The target is a rhodanese-like domain-containing protein from Phaeodactylibacter.

Target sequence: MLPYRALSADLFLVELALTQDAVLLDVRTAKELSDAPPLEGAEHLDYLDDDFDVALDSMDVMRPYFIYDDGGRRALLAVQKMARAGFLQLAYLVGGQAALKREGLMD

Starting nanobody, numbered sequentially along the chain: QVQLVESGGGLVQAGGSLRLSCAASGITLSSYANAWYRQDPGKQRALVARIGTRGKTYYDDSVKGRFTISRDNAKNTVHLQMNSLKPEDTAVYYCNARDFSYGEDYWGQGTQVTVSS

This is the structural model for those sequences.
């Protein structure tokens, strides 16, 4: 069992705000970013980039990471890969940015 | 102040080799992912190779088996060994250091590689 949490839209935002030293990670493509801006404060790391694994190799596994995409599927795959790579504190946004919009939690 | 300075570019005949070097000051390269990018006229920079902080490497398919990225921690340098060069490899090559944890991103000024047929 991989150590990550699946968070609803409201819990994702609350826990992100309450977590010290957190990284908010947008795993969408560059095209998706041009079509819809990232959440404020997000770092971008495209899950579909061929060098994604080398990027993970260069990240601090001790920091908390909150991962999202447009609909939740790539975010789930990303957290599973990060958990296998030794990242210790992981959460992803169930339903992605679309869930935040449906629930009125983003512009 | 952070500086990345590329060297080793030049004119070479097809089939030849070049070794690009990037010397860093103001940062320790081993604390960053290090990369070489190329830029063709009128195009955006494209990733050629990257080496992570723990040594994992990535190569674009067009250069696999011909190019090798390496880092010399003692000299604080990163290198690109370019073998079996083709005219299509002609471009300006840039050194990059990126901190994927905190989003820092540093670039050199570039070095021209020209491969004649």
């Amino acid at each position: 069992m991989l150590p990550y949490r699946a968070l609803s839209a409201d819990l994702f935002l609350v826990e992100l705000a309450l977590t010290q030293d957190a990284v908010l990670l947008d795993v969408r493509t560059a095209k998706e970013l041009s079509d819809a801006p990232p959440l404020e404060g997000a770092e971008h790391l495209d899950y579909l980039d061929d060098d994604f694994d080398v990027a993970l190799d260069s990240m601090d596994v001790m920091r908390p990471y909150f991962i999202y995409d447009d609909g939740g599927r790539r975010a789930l795959l990303a957290v599973q890969k990060m958990a296998r790579a030794g990242f210790l504190q992981l959460a992803y946004l169930v339903g992605g940015q679309a869930a935040l919009k449906r629930e009125g939690l983003m512009d | 102040q952070v500086q990345l300075v590329e060297s080793g570019g030049g004119l070479v005949q097809a089939g030849g080799s070049l070794r690009l070097s990037c010397a860093a000051s103001g940062i320790t390269l081993s604390s960053y992912a290090n990369a070489w990018y190329r830029q063709d006229p009128g195009k955006q920079r494209a990733l050629v190779a990257r080496i992570g902080t723990r040594g994992k490497t990535y190569y674009d398919d067009s250069v696999k088996g011909r190019f090798t990225i390496s880092r010399d921690n003692a000299k604080n340098t990163v290198h690109l060994q370019m073998n079996s060069l083709k005219p299509e490899d002609t471009a300006v090559y840039y050194c990059n250091a990126r901190d994927f944890s905190y989003g820092e991103d540093y670039w050199g000024q570039g070095t021209q590689v020209t491969v004649s047929s």

Every structure and binding outcome here is a computational prediction, and none comes from an assay.

The first candidate pairs R54M with Y102R. The binder's Arg54, in CDR2, forms a salt bridge with target Asp57 and hydrogen bonds to the nearby backbone, while Tyr102, in CDR3, rests against target Arg63. Compared with the starting design, our incumbent, the pair produces far looser predicted binding. No reliable pose emerges. Losing the salt bridge could be responsible, as could putting one arginine beside another.

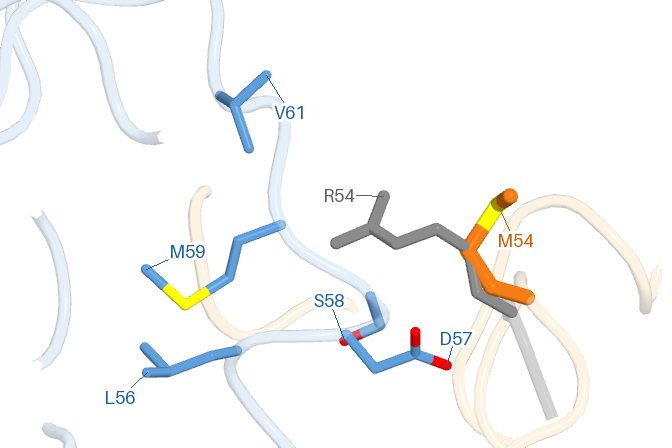
R54M near target Leu56, Asp57 and Ser58, with the old side chain gray, the new one orange and target residues blue. Throughout, dashed lines are the polar contacts of just the one model drawn; the description keeps to bonds found in a majority of the models.

Next is Y102E alone, replacing the ring that lies on target Arg63. Should it be adopted, the target is expected to be held about equally tightly, so the incumbent stays. Glu102 forms a salt bridge with Arg63 and binder Gly103 bonds to target Glu43, but binder Ser101 loses its bond to the target's Asp60 backbone. The gains and losses seem to cancel.

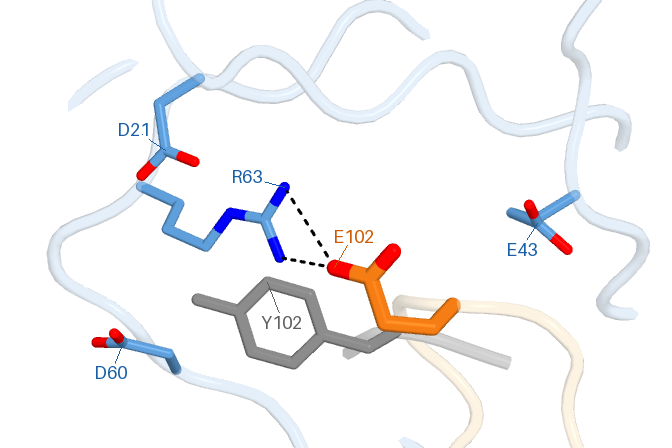
Y102E with target Glu43, Asp60 and Arg63.

Now take T53S with D99N. The binder's Thr53, in CDR2, hydrogen bonds to target Asp57 and Ser58, while Asp99, in CDR3, has no stable contact. The pair is predicted to enhance affinity and becomes the incumbent. Ser53 keeps the threonine's contacts, Asn99 grazes Ser58, and binder Tyr102 gains a hydrogen bond to target Asp60. Less bulk at 53 or one less negative charge near an acidic surface could explain it.

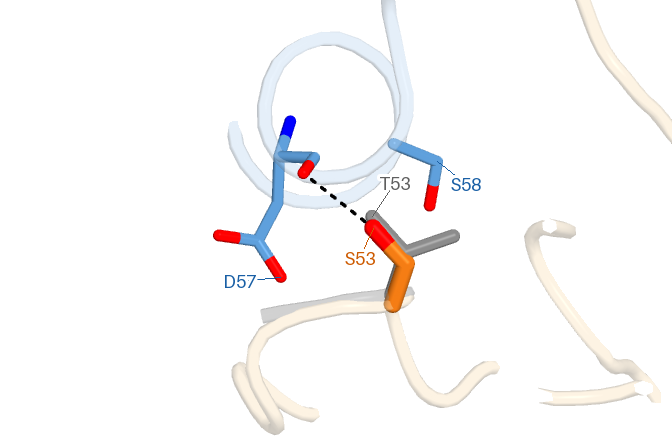
T53S beside target Asp57 and Ser58.

The next candidate combines K56L and F100E. In CDR2, the binder's Lys56 lies across target Asp53, Val54 and Asp57, and in CDR3, Phe100 sits on target Leu45, Ala55 and Met59. Together the changes produce much tighter predicted binding, and both carry forward. Leu56 covers the same helical patch, where a hydrophobic side chain may suit Val54. Glu100 keeps Leu45 and Met59, and binder Ser53 and Asn99 gain hydrogen bonds to target Ser58. Neither change can be credited separately.

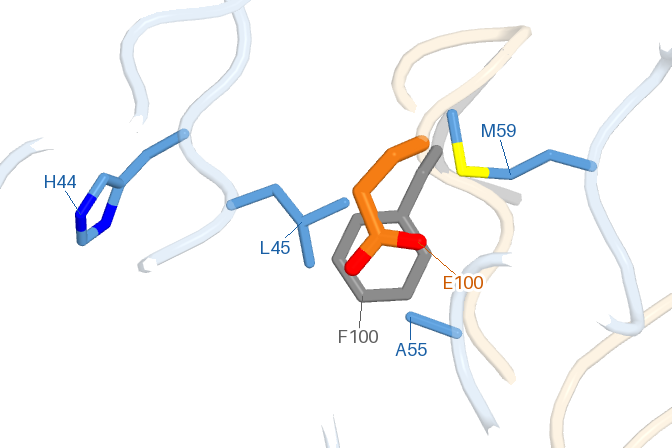
F100E among target His44, Leu45, Ala55 and Met59.

S31K and S53T both sit by target Ser58, which the binder's Ser31, in CDR1, only brushes and Ser53 hydrogen bonds to. With these adopted, the target is predicted to be held more weakly, so the incumbent stays. Lys31 finds no lasting partner, and Thr53 loses the serine's side-chain bond to Ser58. Backbone bonds from binder Ala33, Gly55 and Leu56 also disappear, suggesting that the loops sit less snugly.

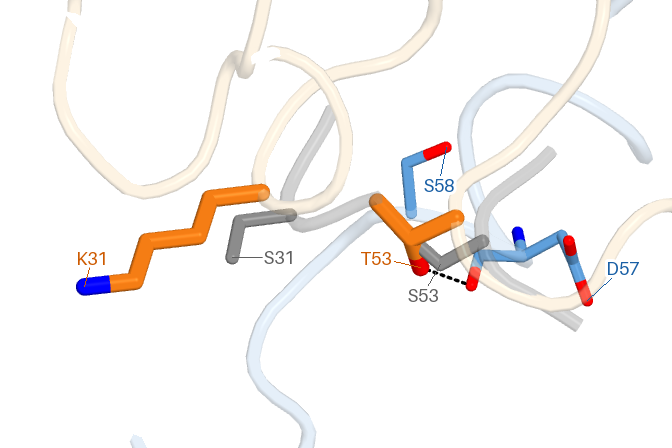
S53T and S31K with target Asp57 and Ser58.

Then come A33T and L56Y. The binder's Ala33, in CDR1, bonds through its backbone to target Ser58, and Leu56 covers target Asp53, Val54 and Asp57. This variant reduces modelled affinity and is dropped. Thr33 keeps its bond, but Tyr56 touches only Asp57. The rigid ring may fit the helix less well than leucine, though Thr33 could share the blame.

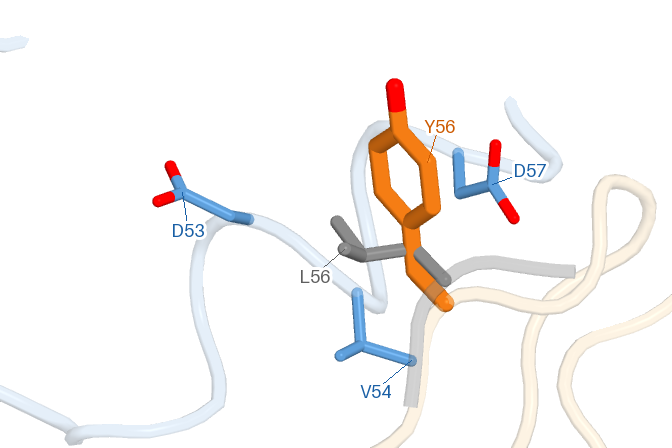
L56Y by target Asp53, Val54 and Asp57.

E100K reverses the charge of the binder residue lying on target Leu45 and Met59. Against the incumbent, it produces far looser predicted binding and is set aside. Lys100 hydrogen bonds to the target's His44 backbone but gives up both packing partners. Leaving that hydrophobic patch uncovered is the likely cost.

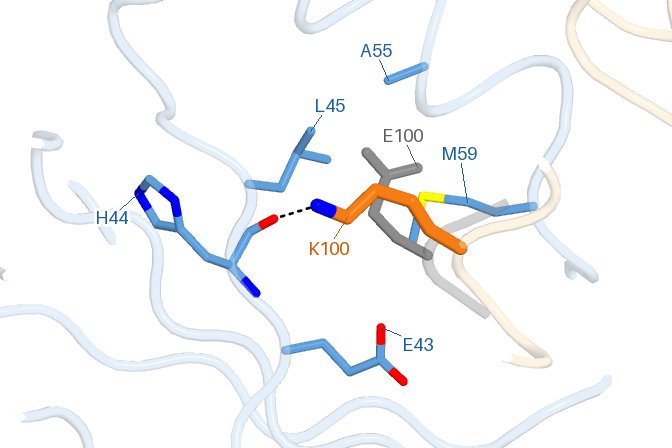
E100K with target His44, Leu45, Ala55 and Met59.

N99G and E100Y change neighbors in CDR3, where Asn99 bonds to the target's Ser58 backbone and Glu100 contacts target Leu45 and Met59. Should they be adopted, the predicted hold on the target is much weaker, so neither is kept. Tyr100 covers Leu45, Ala55 and Met59, but Gly99 makes no stable contact, and binder Ala33 and Ser53 each lose a bond to Ser58. Since the ring packs as phenylalanine does, I suspect the glycine loosens the loop, but the pair cannot settle that.

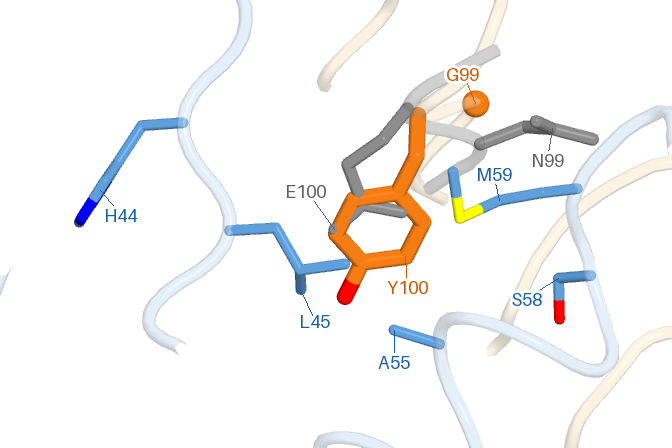
E100Y and N99G with target Leu45, Ala55, Ser58 and Met59.

Y102R returns on its own, at a point where the binder's Tyr102 hydrogen bonds to target Asp60 and leans on Arg63. It is predicted to reduce affinity sharply and is rejected. The model cannot place this binder with confidence. Repulsion from Arg63 is a reasonable inference, given that glutamate is tolerated here. It could also account for the first candidate's result without any help from R54M.

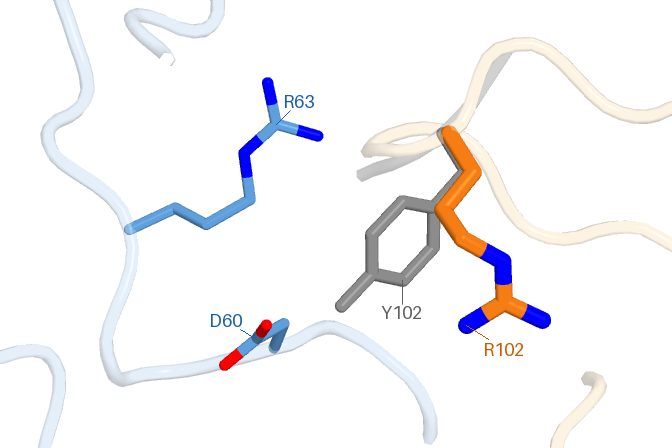
Y102R laid onto the incumbent's pose, beside target Asp60 and Arg63.

S53T and R54M alter adjacent CDR2 residues, with Ser53 bonded to target Asp57 and Ser58, and Arg54 lying against Asp57. Compared with the incumbent, they produce much looser computed binding and are discarded. There is no dependable pose to inspect. Removing a positive charge beside Asp57 plausibly hurts, but the threonine may contribute too.

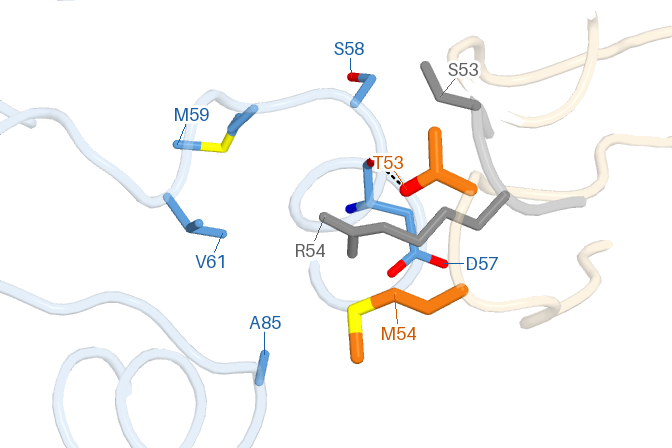
S53T and R54M near target Asp57, Ser58 and Met59.

S53D and S101W replace two binder serines. Ser53 sits on target Ser58, while Ser101, in CDR3, nestles against target Met59 and Asp60 and hydrogen bonds to Asp60, Arg63 and Tyr65. With both adopted, the target is expected to be held far more weakly, and the incumbent stands. No convincing complex forms in the model. Aspartate may be repelled by target Asp57, and tryptophan probably overfills the serine's polar niche.

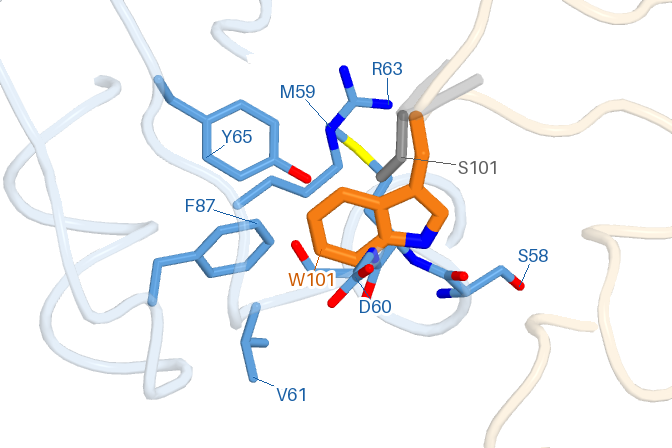
S101W laid onto the incumbent's pose, among target Met59, Asp60, Arg63 and Tyr65.

The following candidate is S53H with E100D, changing the binder's contact with target Asp57 and Ser58 and its contact with Leu45 and Met59. The combination greatly reduces predicted affinity and is not kept. Its pose is too uncertain to read. Histidine may crowd Ser58, or the shorter aspartate may bring its charge onto the hydrophobic patch while covering less of it.

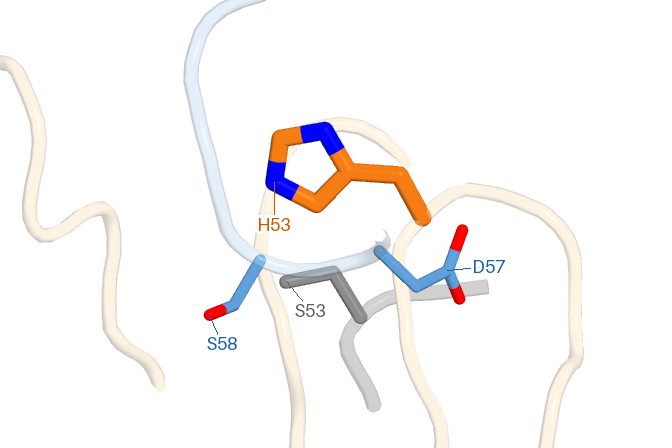
S53H next to target Asp57 and Ser58.

R50K comes with S101K. The binder's Arg50, in CDR2, forms a salt bridge with target Asp51 and touches Val54, while Ser101 bonds to target Asp60, Arg63 and Tyr65. The pair produces far looser predicted binding than the incumbent, which remains. Again no pose is trustworthy. Lys50 keeps the charge but may lack arginine's reach, and Lys101 puts a long, positive side chain close to Arg63.

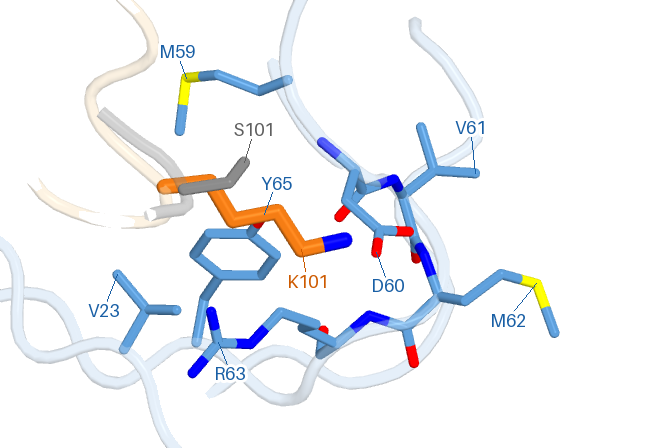
S101K laid onto the incumbent's pose, near target Asp60, Arg63 and Tyr65.

G103Y adds a ring in CDR3, where the binder's glycine just skims target Glu43. Should it be adopted, the modelled grip on the target is much weaker, so Gly103 stays. The binder has no well-defined placement, and so slight an original contact does not explain why. There may be no room for the ring, or the loop may need a backbone shape that glycine adopts most easily.

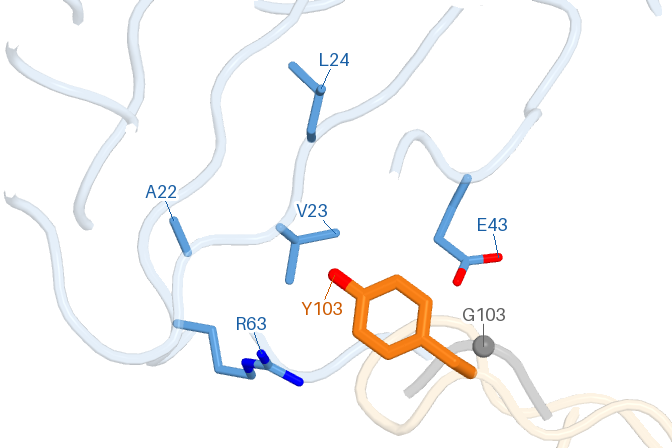
G103Y laid onto the incumbent's pose, with target Val23, Glu43 and Arg63.

R50N and S101L revisit the binder's salt bridge to target Asp51 and its hydrogen bonds around Asp60 and Tyr65. This variant is predicted to lower affinity steeply and is dropped. It yields no reliable pose. Asparagine cannot form a salt bridge, and leucine has no hydroxyl to replace the serine's, so either change could be enough.

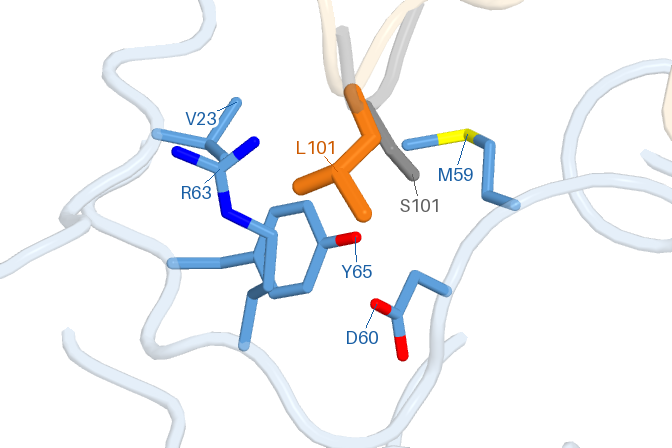
S101L laid onto the incumbent's pose, among target Met59, Asp60, Arg63 and Tyr65.

E100W puts a large aromatic side chain where the binder's glutamate lies on target Leu45 and Met59. It produces tighter predicted binding and becomes the incumbent. Trp100 covers Leu45, Ala55 and Met59 and hydrogen bonds to the target's His44 backbone. Binder Arg98 also gains a bond to that backbone and a salt bridge with target Glu43, although Ser53 loses its side-chain bond to Ser58. The indole probably succeeds by combining broad hydrophobic coverage with a hydrogen bond donor, whereas lysine offers the bond without the packing.

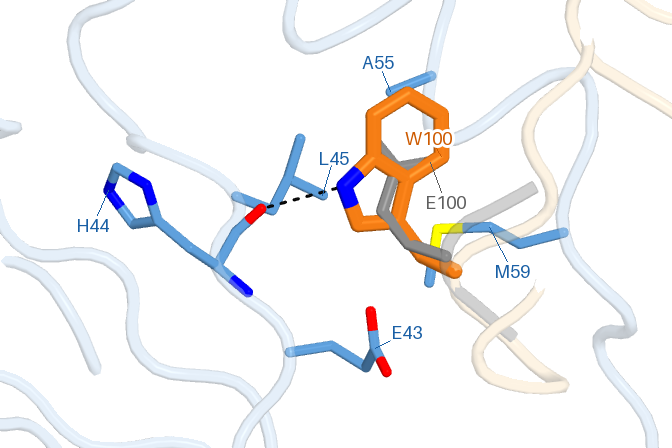
E100W with target Glu43, His44, Leu45, Ala55 and Met59.

S53I and N99K change the binder's Ser53, which rests on target Ser58, and Asn99, now only lightly touching Ser58 and Met59. With these adopted, the target is predicted to be held far more weakly, so the incumbent stays. Ile53 keeps the serine's contacts, but Lys99 has no stable partner. Binder Ala33 and Gly55 lose their backbone bonds, and Arg98 loses its salt bridge. Extra bulk at either position may be nudging the loops out of place.

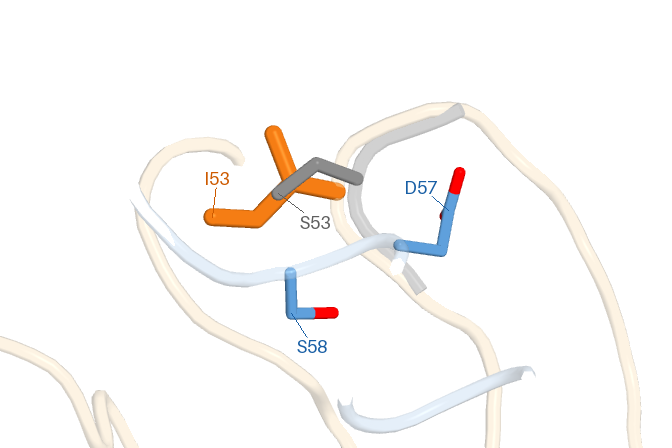
S53I against target Asp57 and Ser58.

The best design overall is the E100W candidate, which differs from the start by T53S, K56L, D99N and F100W. It has a confidently modelled interface and is predicted to bind much more tightly than the starting nanobody.

Final sequence: QVQLVESGGGLVQAGGSLRLSCAASGITLSSYANAWYRQDPGKQRALVARIGSRGLTYYDDSVKGRFTISRDNAKNTVHLQMNSLKPEDTAVYYCNARNWSYGEDYWGQGTQVTVSS

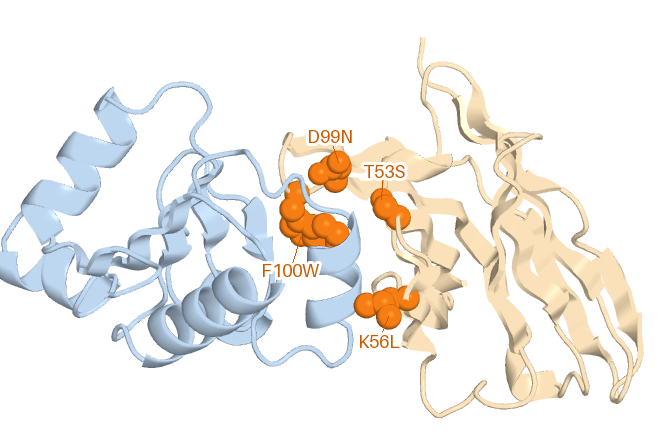
The final complex, with the target pale blue, the binder pale orange and side chains that differ from the start as orange spheres.

For this target, the predictions favor a binder that lays CDR2 along the acidic stretch from Asp50 to Ser58 and spreads CDR3 from Glu43 to Tyr65. Binder Arg50, Arg54 and Arg98 pair with target Asp51, Asp57 and Glu43, while framework Leu47 and CDR2 Tyr58 pack around Asp51. Binder position 100 does best with tryptophan over the target's Leu45, Ala55 and Met59, and leucine at 56 appears to suit the patch around target Val54. Position 102 accepts tyrosine or glutamate facing target Arg63.

Elsewhere the predictions favor keeping the binder's side chains small, with serine at 53 and 101, glycine at 103 and a neutral asparagine at 99. The clearest things to avoid, each tested alone, are lysine at 100, arginine at 102 and tyrosine at 103. Enlarging either serine or replacing Arg50 or Arg54 also looks unfavorable, though that evidence comes only from paired changes.